Q: The target is an HTH arsR-type domain-containing protein from Microbacterium sp. TPD7012: MTTTRDQGPESSQLAVYFEPRVSSPTMSKHAVSQPNEDRGREGKLQLELSEIVQTLGIPLLRLRILMAVRNAPYSTGTELMRHVECCRSALHNHLRILEAGGFVVHDVRHVDWSDKPVRVYAAISERCEDAAWALFDAVAGE

The starting nanobody, numbered sequentially, is: EVQLVESGGGLVQAGGSLRLSCVASGINIELNLLAWYRQPPGNERDWVATILDDKTFYADSVKGRFTVSRDNAKNTLYLQMNSLEPEDTATYYCWDDDNDIWGQGTLVTVSS

The two are predicted to dock like this:
């Protein structure tokens, strides 16, 4: 189920759910769906994101840590350090801030590969969504 | 300066008890994952106990005999060791996982 925002007349999006299946089987276009152009656009967007967060005073490392936790739930601190390439104290300083803000939680689990428990992290999707909409409303809302 | 300082080690007879303390300075340990390790003579460090929030965890060899706790007002981690055995003889270290910091260790010797 797709959660939709209030999309007043100016923000309305064309629904694609009325696509007719009357088109005959054609050569599959997904093999030529422009993956290289998409990568170029993603690279440009990521550079712009970095400039935007720096201008707004959002620490890029903290955002990268949140993204890493969101994309790989139940990662350990060691796994996060390796992915984000930061030292342990910096990682945990940012994780504590994210936890205080309600974006991330930790748990301690027993795992088969270790006699000692390991600490793992997960992102709180509802909080991340709420923050994204609040920022959208503040910057570009009506 | 950030440091962890253990104390409370010593010589004790088998069946006895000791309480180790680990006082932190320069950092606040209230929200940190803290652990006790021990290094028997001539061996590697072994995990003993972990505390995070209100949860505690113990190695099988010490479960039921050792209790880890913390006093946030004193910024201090504790290890209560009961029913000590000669095999518990080791240098005991506290560890702060959040900052990757070890104490200097305190020696516990359990005589038979």
């Amino acid at each position: 189920m797709t959660t939709t925002r209030d999309q007043g007349p100016e923000s309305s999006q064309l629904a694609v759910y009325f696509e007719p299946r009357v088109s005959s089987p054609t050569m599959s276009k997904h093999a030529v769906s422009q993956p290289n152009e998409d990568r170029g656009r993603e690279g440009k967007l990521q550079l712009e994101l970095s400039e935007i967060v720096q201008t707004l005073g959002i620490p890029l490392l903290r955002l990268r840590i949140l993204m890493a936790v969101r994309n790989a739930p139940y990662s350990t601190g060691t796994e996060l350090m390796r992915h984000v390439e930061c030292c342990r104290s910096a990682l945990h300083n940012h994780l504590r801030i994210l936890e205080a803000g309600g974006f991330v939680v930790h748990d301690v689990r027993h795992v088969d590969w270790s006699d000692k428990p390991v600490r793992v992290y997960a992102a709180i999707s509802e909080r991340c969504e709420d923050a994204a909409w609040a920022l959208f409303d503040a910057v570009a809302g009506e | 300066e950030v440091q962890l300082v253990e104390s409370g080690g010593g010589l004790v007879q088998a069946g006895g008890s000791l309480r180790l303390s680990c006082v932190a300075s320069g950092i606040n340990i209230e929200l940190n994952l803290l652990a006790w390790y021990r290094q028997p003579p001539g061996n590697e460090r072994d995990w003993v106990a972990t505390i995070l929030d209100d949860k505690t965890f113990y190695a099988d060899s010490v479960k039921g005999r050792f209790t880890v706790s913390r006093d946030n007002a004193k910024n201090t981690l504790y290890l209560q060791m009961n029913s000590l055995e000669p095999e518990d003889t080791a240098t005991y270290y506290c560890w702060d996982d959040d900052n990757d910091i070890w104490g200097q260790g305190t020696l516990v010797t359990v005589s038979s």

A: All structures and outcomes here are computed predictions, not assay measurements.

Q: The first candidate is L52Y/D97E/D98N. In CDR2, Leu52 lies against target His106, Val108 and Arg119. In CDR3, Asp97 pairs with target Arg88 and Arg119, and Asp98 with Arg96 and Arg119. Harmful or helpful?

A: Harmful, the predictions suggest. Tyr52 adds a hydrogen bond to target His106 and Glu97 keeps its partners, but neutral Asn98 forms no salt bridges, a plausible cause. The start remains the incumbent.

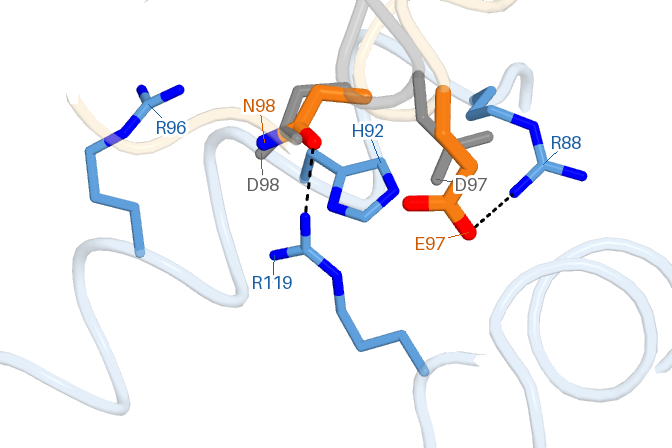
D98N and D97E near target Arg88, His92, Arg96 and Arg119, with old side chains gray, new ones orange and target residues blue. Dashes in these pictures mark polar contacts in a single prediction; only those that persist from model to model count as bonds in the text.

Q: CDR1's Leu31 touches target Arg96, and CDR3's Asn99 grazes target Ser89. Does L31Y/D98E/N99A bind better?

A: No, it is predicted to be far worse, with no reliable placement. Glu98 keeps the charge, so length may matter, though the other edits could be responsible.

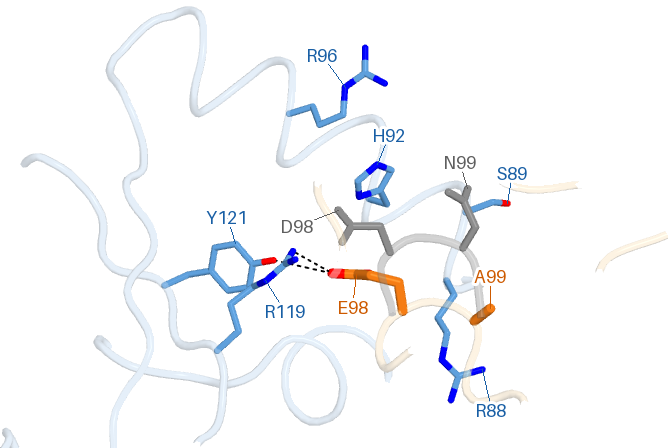
D98E and N99A near target Ser89, His92, Arg96 and Arg119.

Q: Is L31F/L33Y/D97E an improvement? CDR1's Leu33 rests on target Arg119.

A: Yes, a predicted improvement, and the new incumbent. The binder shifts: Phe31 makes a backbone hydrogen bond with target Arg96, Glu97 pairs with Lys116, and Tyr33 bonds to Pro117's backbone while still covering Arg119. Tyrosine's ring and hydroxyl seem well suited, but no edit is isolated.

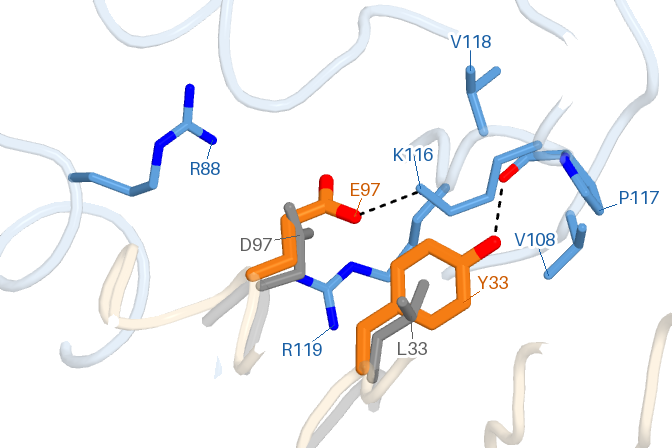
L33Y and D97E near target Lys116, Pro117 and Arg119, with the old binder overlaid on the new pose.

Q: Is D98Y alone harmful or helpful? Asp98 contacts target His92 as well as Arg96 and Arg119.

A: Very harmful, apparently: no dependable complex is predicted. A bulky, neutral ring probably cannot replace a compact acid between arginines.

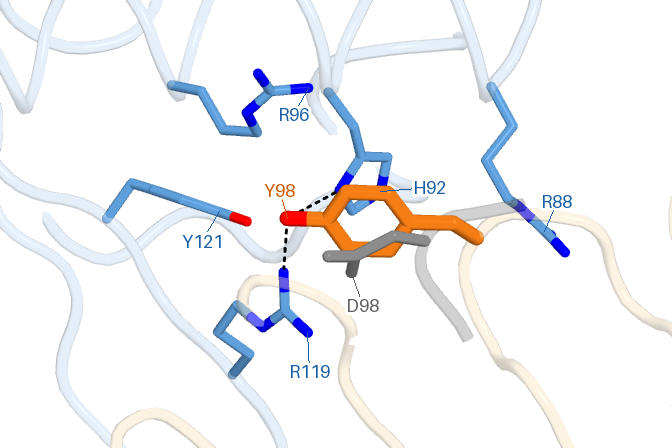
D98Y near target His92, Arg96 and Arg119.

Q: Does F31D/A35P/F57L bind better? Phe31 bonds to target Arg96, CDR1's Ala35 brushes Lys116, and CDR2's Phe57 covers Val108 and Pro117.

A: No, much worse in the model, which finds no convincing fit. Losing aromatic rings may cost packing, and proline may distort the binder's strand.

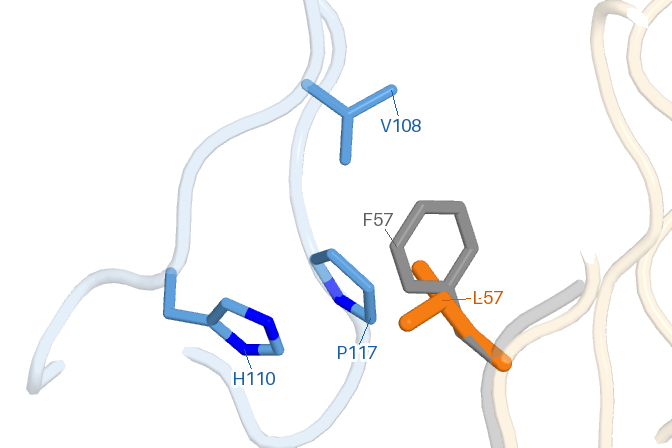
F57L near target Val108, His110 and Pro117, overlaid on the earlier pose.

Q: Tyr33 holds target Pro117 and Arg119, Leu52 meets His106 and Arg119, and Phe57 meets Val108 and Pro117. Does Y33R/L52Q/F57Y improve on the incumbent?

A: No, it is a large predicted step backward, without a trustworthy pose. Arg33 would bring positive charge beside target Arg119, and the other edits add polarity to packing positions.

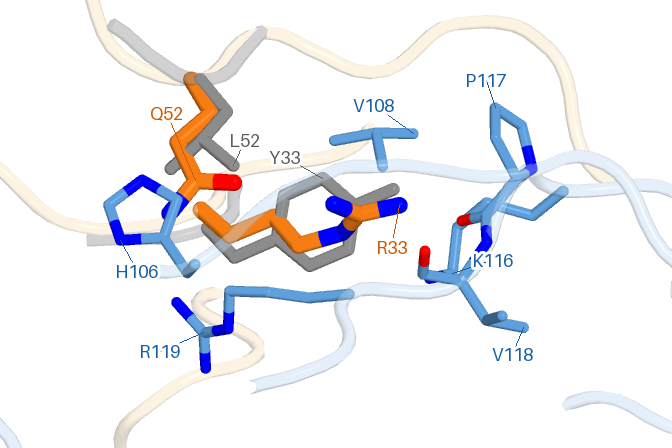
Y33R and L52Q near target His106, Pro117 and Arg119, overlaid on the earlier pose.

Q: L52I/F57V/D98K changes those CDR2 packing residues and the acid facing target Arg96 and Arg119. Harmful or helpful?

A: Strongly harmful by prediction, with placement uncertain. The arginines likely repel Lys98, and Val57 offers less surface.

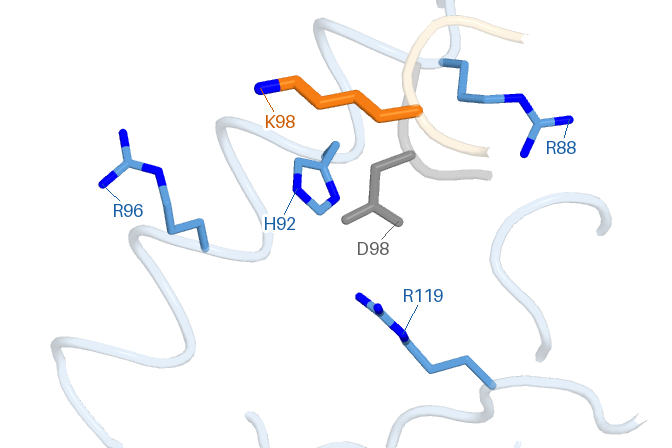
D98K near target His92, Arg96 and Arg119.

Q: CDR1's Asn32 hydrogen-bonds to target Arg96, Ala35 skims Lys116, and CDR2's Lys55 now lacks a steady partner. Does N32D/A35S/K55R bind better?

A: Yes, predicted binding is better, and it becomes the incumbent. Asp32 forms a salt bridge with target Arg96, and Arg55 with target Asp107, while Ser35 stays marginal. Matching charges probably explains the shared gain.

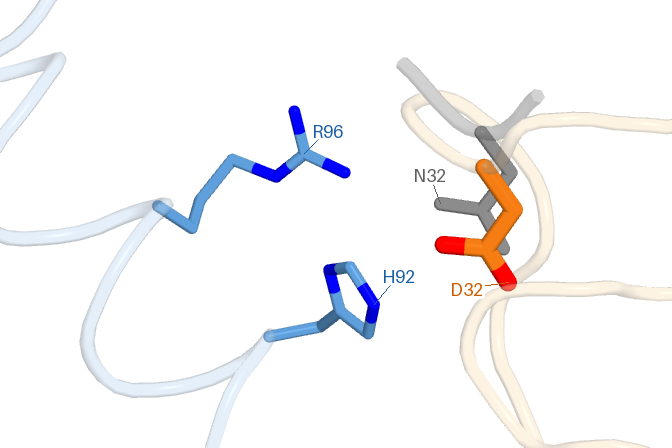
N32D near target His92 and Arg96.

Q: CDR2's Thr50 only grazes target Lys116. Is T50A an improvement?

A: Yes, a computed improvement, and it is carried forward. Ala50 hardly touches the target either, but Tyr33 now also leans on Lys116. The smaller side chain may let its neighbors settle closer.

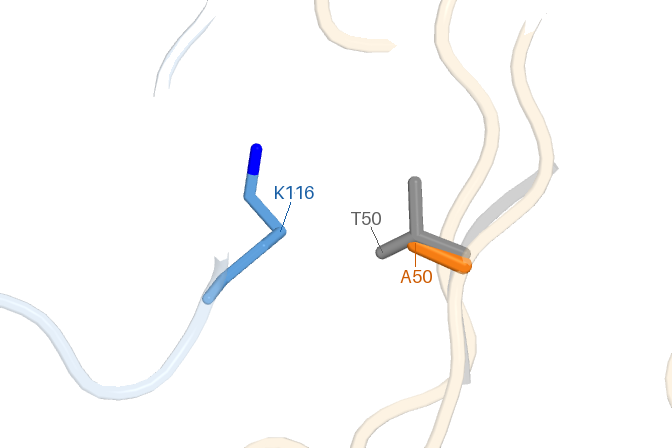
T50A near target Lys116.

Q: Is A50Q/D53N/N99Q harmful or helpful? Ala50 borders target Lys116, CDR2's Asp53 hydrogen-bonds to His106, and Asn99 brushes Ser89.

A: Very harmful, it appears, as no credible pose is predicted. Gln50 may crowd the space alanine freed, though the other edits could contribute.

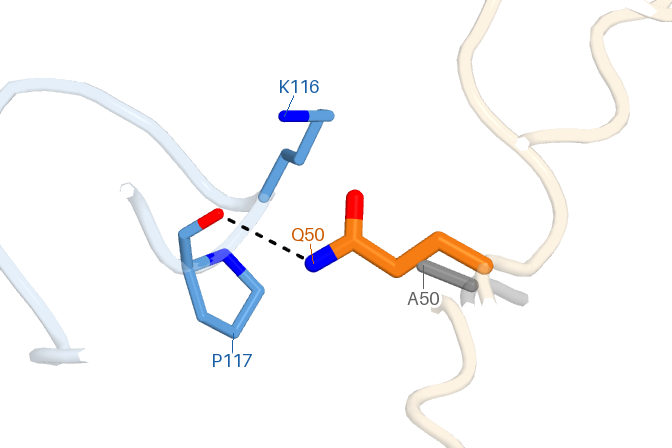
A50Q near target Lys116 and Pro117.

Q: Does Y33P/F57L/N99V bind better? Tyr33 and Phe57 both contact target Pro117, while Asn99 is peripheral.

A: No, the prediction is far worse, with no settled arrangement. Removing both rings likely strips much of the packing around that target loop.

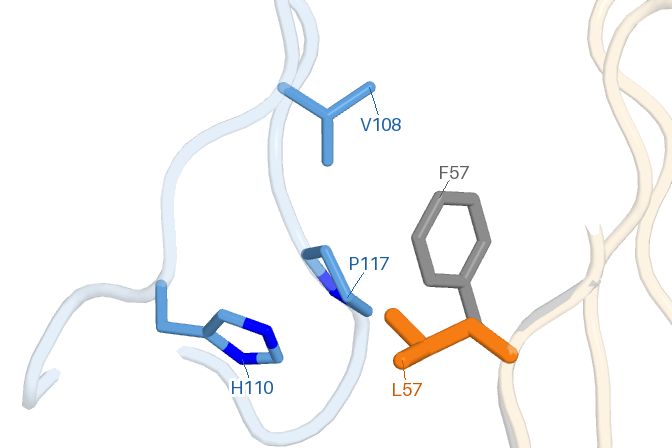
F57L near target Val108, His110 and Pro117, overlaid on the earlier pose.

Q: Is A50E/E97F/D98T an improvement? Ala50 sits by target Lys116, Glu97 pairs with Lys116 and Arg119, and Asp98 with Arg96 and Arg119.

A: No, it is a major computed setback, and its position is unresolved. Both of these CDR3 acids disappear, and Glu50, perhaps too large, does not compensate.

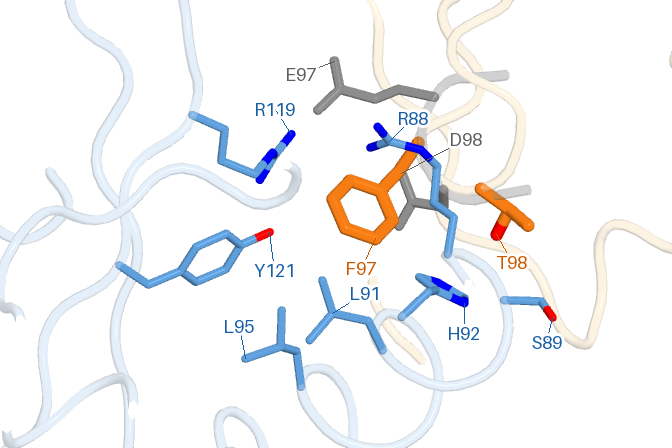
E97F and D98T near target Arg88, His92 and Arg119.

Q: Leu52 rests on target His106 and Arg119, CDR3's Trp95 on Lys116, and Asn99 skims Ser89. Is L52S/W95Y/N99S harmful or helpful?

A: Neither, according to the predictions, so the incumbent stays. The binder shifts, Tyr95 loses steady contact, Ser99 remains marginal and Glu97 releases target Arg119. New hydrogen bonds, including Ser52 to target Arg119 and Asp32 to His92, may offset the losses.

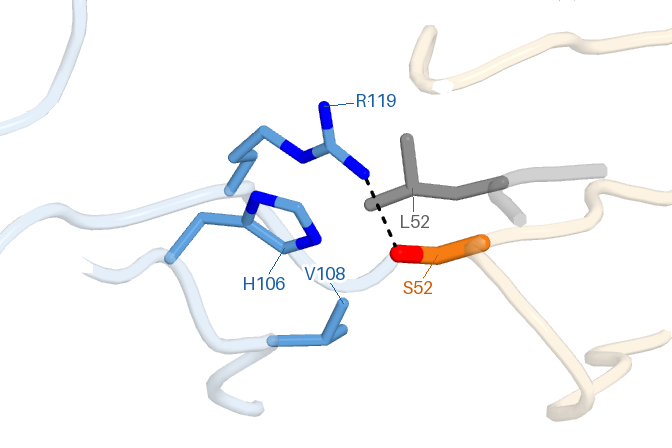
L52S near target His106, Val108 and Arg119.

Q: Does D32N/Y33F/D98Q bind better? Both aspartates pair with target Arg96, and Tyr33 bonds to Pro117's backbone.

A: No, it is expected to bind far worse. Asn32 and Gln98 cannot form salt bridges, and Glu97 loses target Arg119. Phe33 still packs but lacks the hydroxyl for that backbone bond. Shape alone seems insufficient.

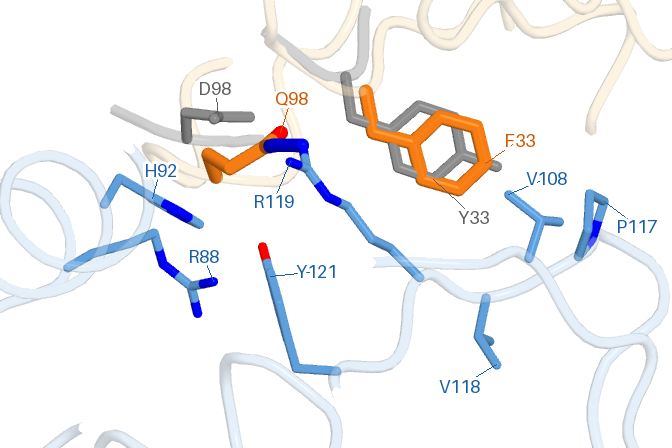
D98Q and Y33F near target Arg88, His92, Pro117 and Arg119.

Q: Tyr33 spans target Lys116, Pro117 and Arg119, Ser35 brushes Lys116, and Asp98 bridges Arg96 and Arg119. Does Y33L/S35G/D98S improve on the incumbent?

A: No, it is a predicted step backward. In a shifted pose, Leu33 keeps only target Arg119, Gly35 loses touch, and Ser98 hydrogen-bonds to Arg119. Salt bridges from Asp32, Glu97 and position 98 vanish, probably outweighing the new hydrogen bonds.

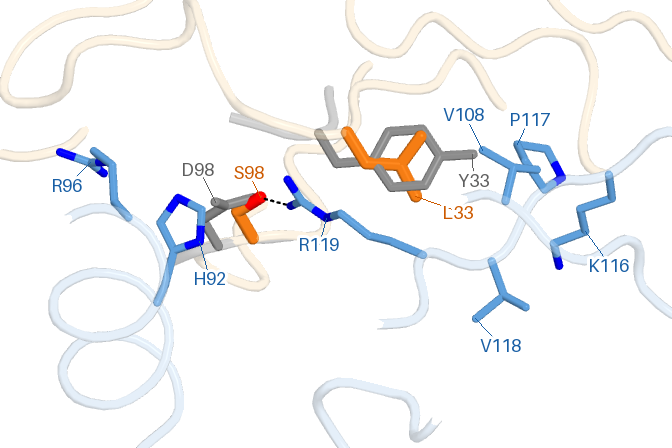
D98S and Y33L near target His92, Arg96, Pro117 and Arg119.

Q: Which design is best overall?

A: The incumbent carrying L31F/N32D/L33Y/A35S/T50A/K55R/D97E, predicted to bind far better than the start: EVQLVESGGGLVQAGGSLRLSCVASGINIEFDYLSWYRQPPGNERDWVAAILDDRTFYADSVKGRFTVSRDNAKNTLYLQMNSLEPEDTATYYCWDEDNDIWGQGTLVTVSS

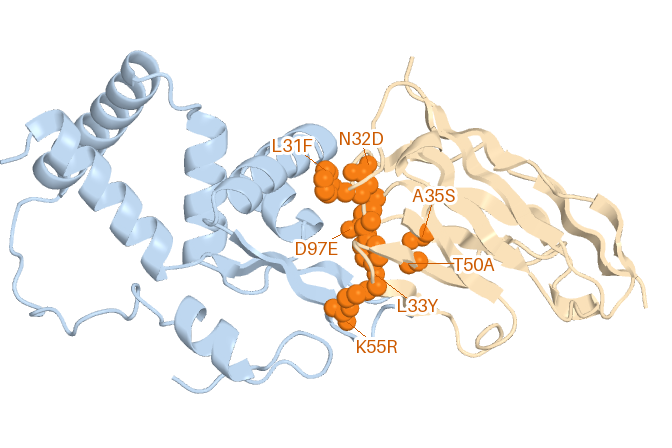
The final complex, with the target pale blue, the binder pale orange and side chains changed from the start as orange spheres.

Q: What does this target want from a binder?

A: The predictions favor acids at binder positions 32, 97 and 98, facing target Arg96, Lys116 and Arg119. Every candidate replacing Asp98 fares worse, though only D98Y tests it alone. At the opposite charge, binder Arg55 complements target Asp107, while Asp53 hydrogen-bonds to His106.

They also favor aromatic packing: Tyr33, Phe57 and framework Trp47 around target Pro117, and Phe31 against Arg96, with a small residue at binder position 50. Leu52 and Trp95 appear more negotiable. Avoid neutralizing the acids, adding positive charge near the target's arginines, or giving up the rings at 33 and 57, bearing in mind that most of this evidence comes from combined edits.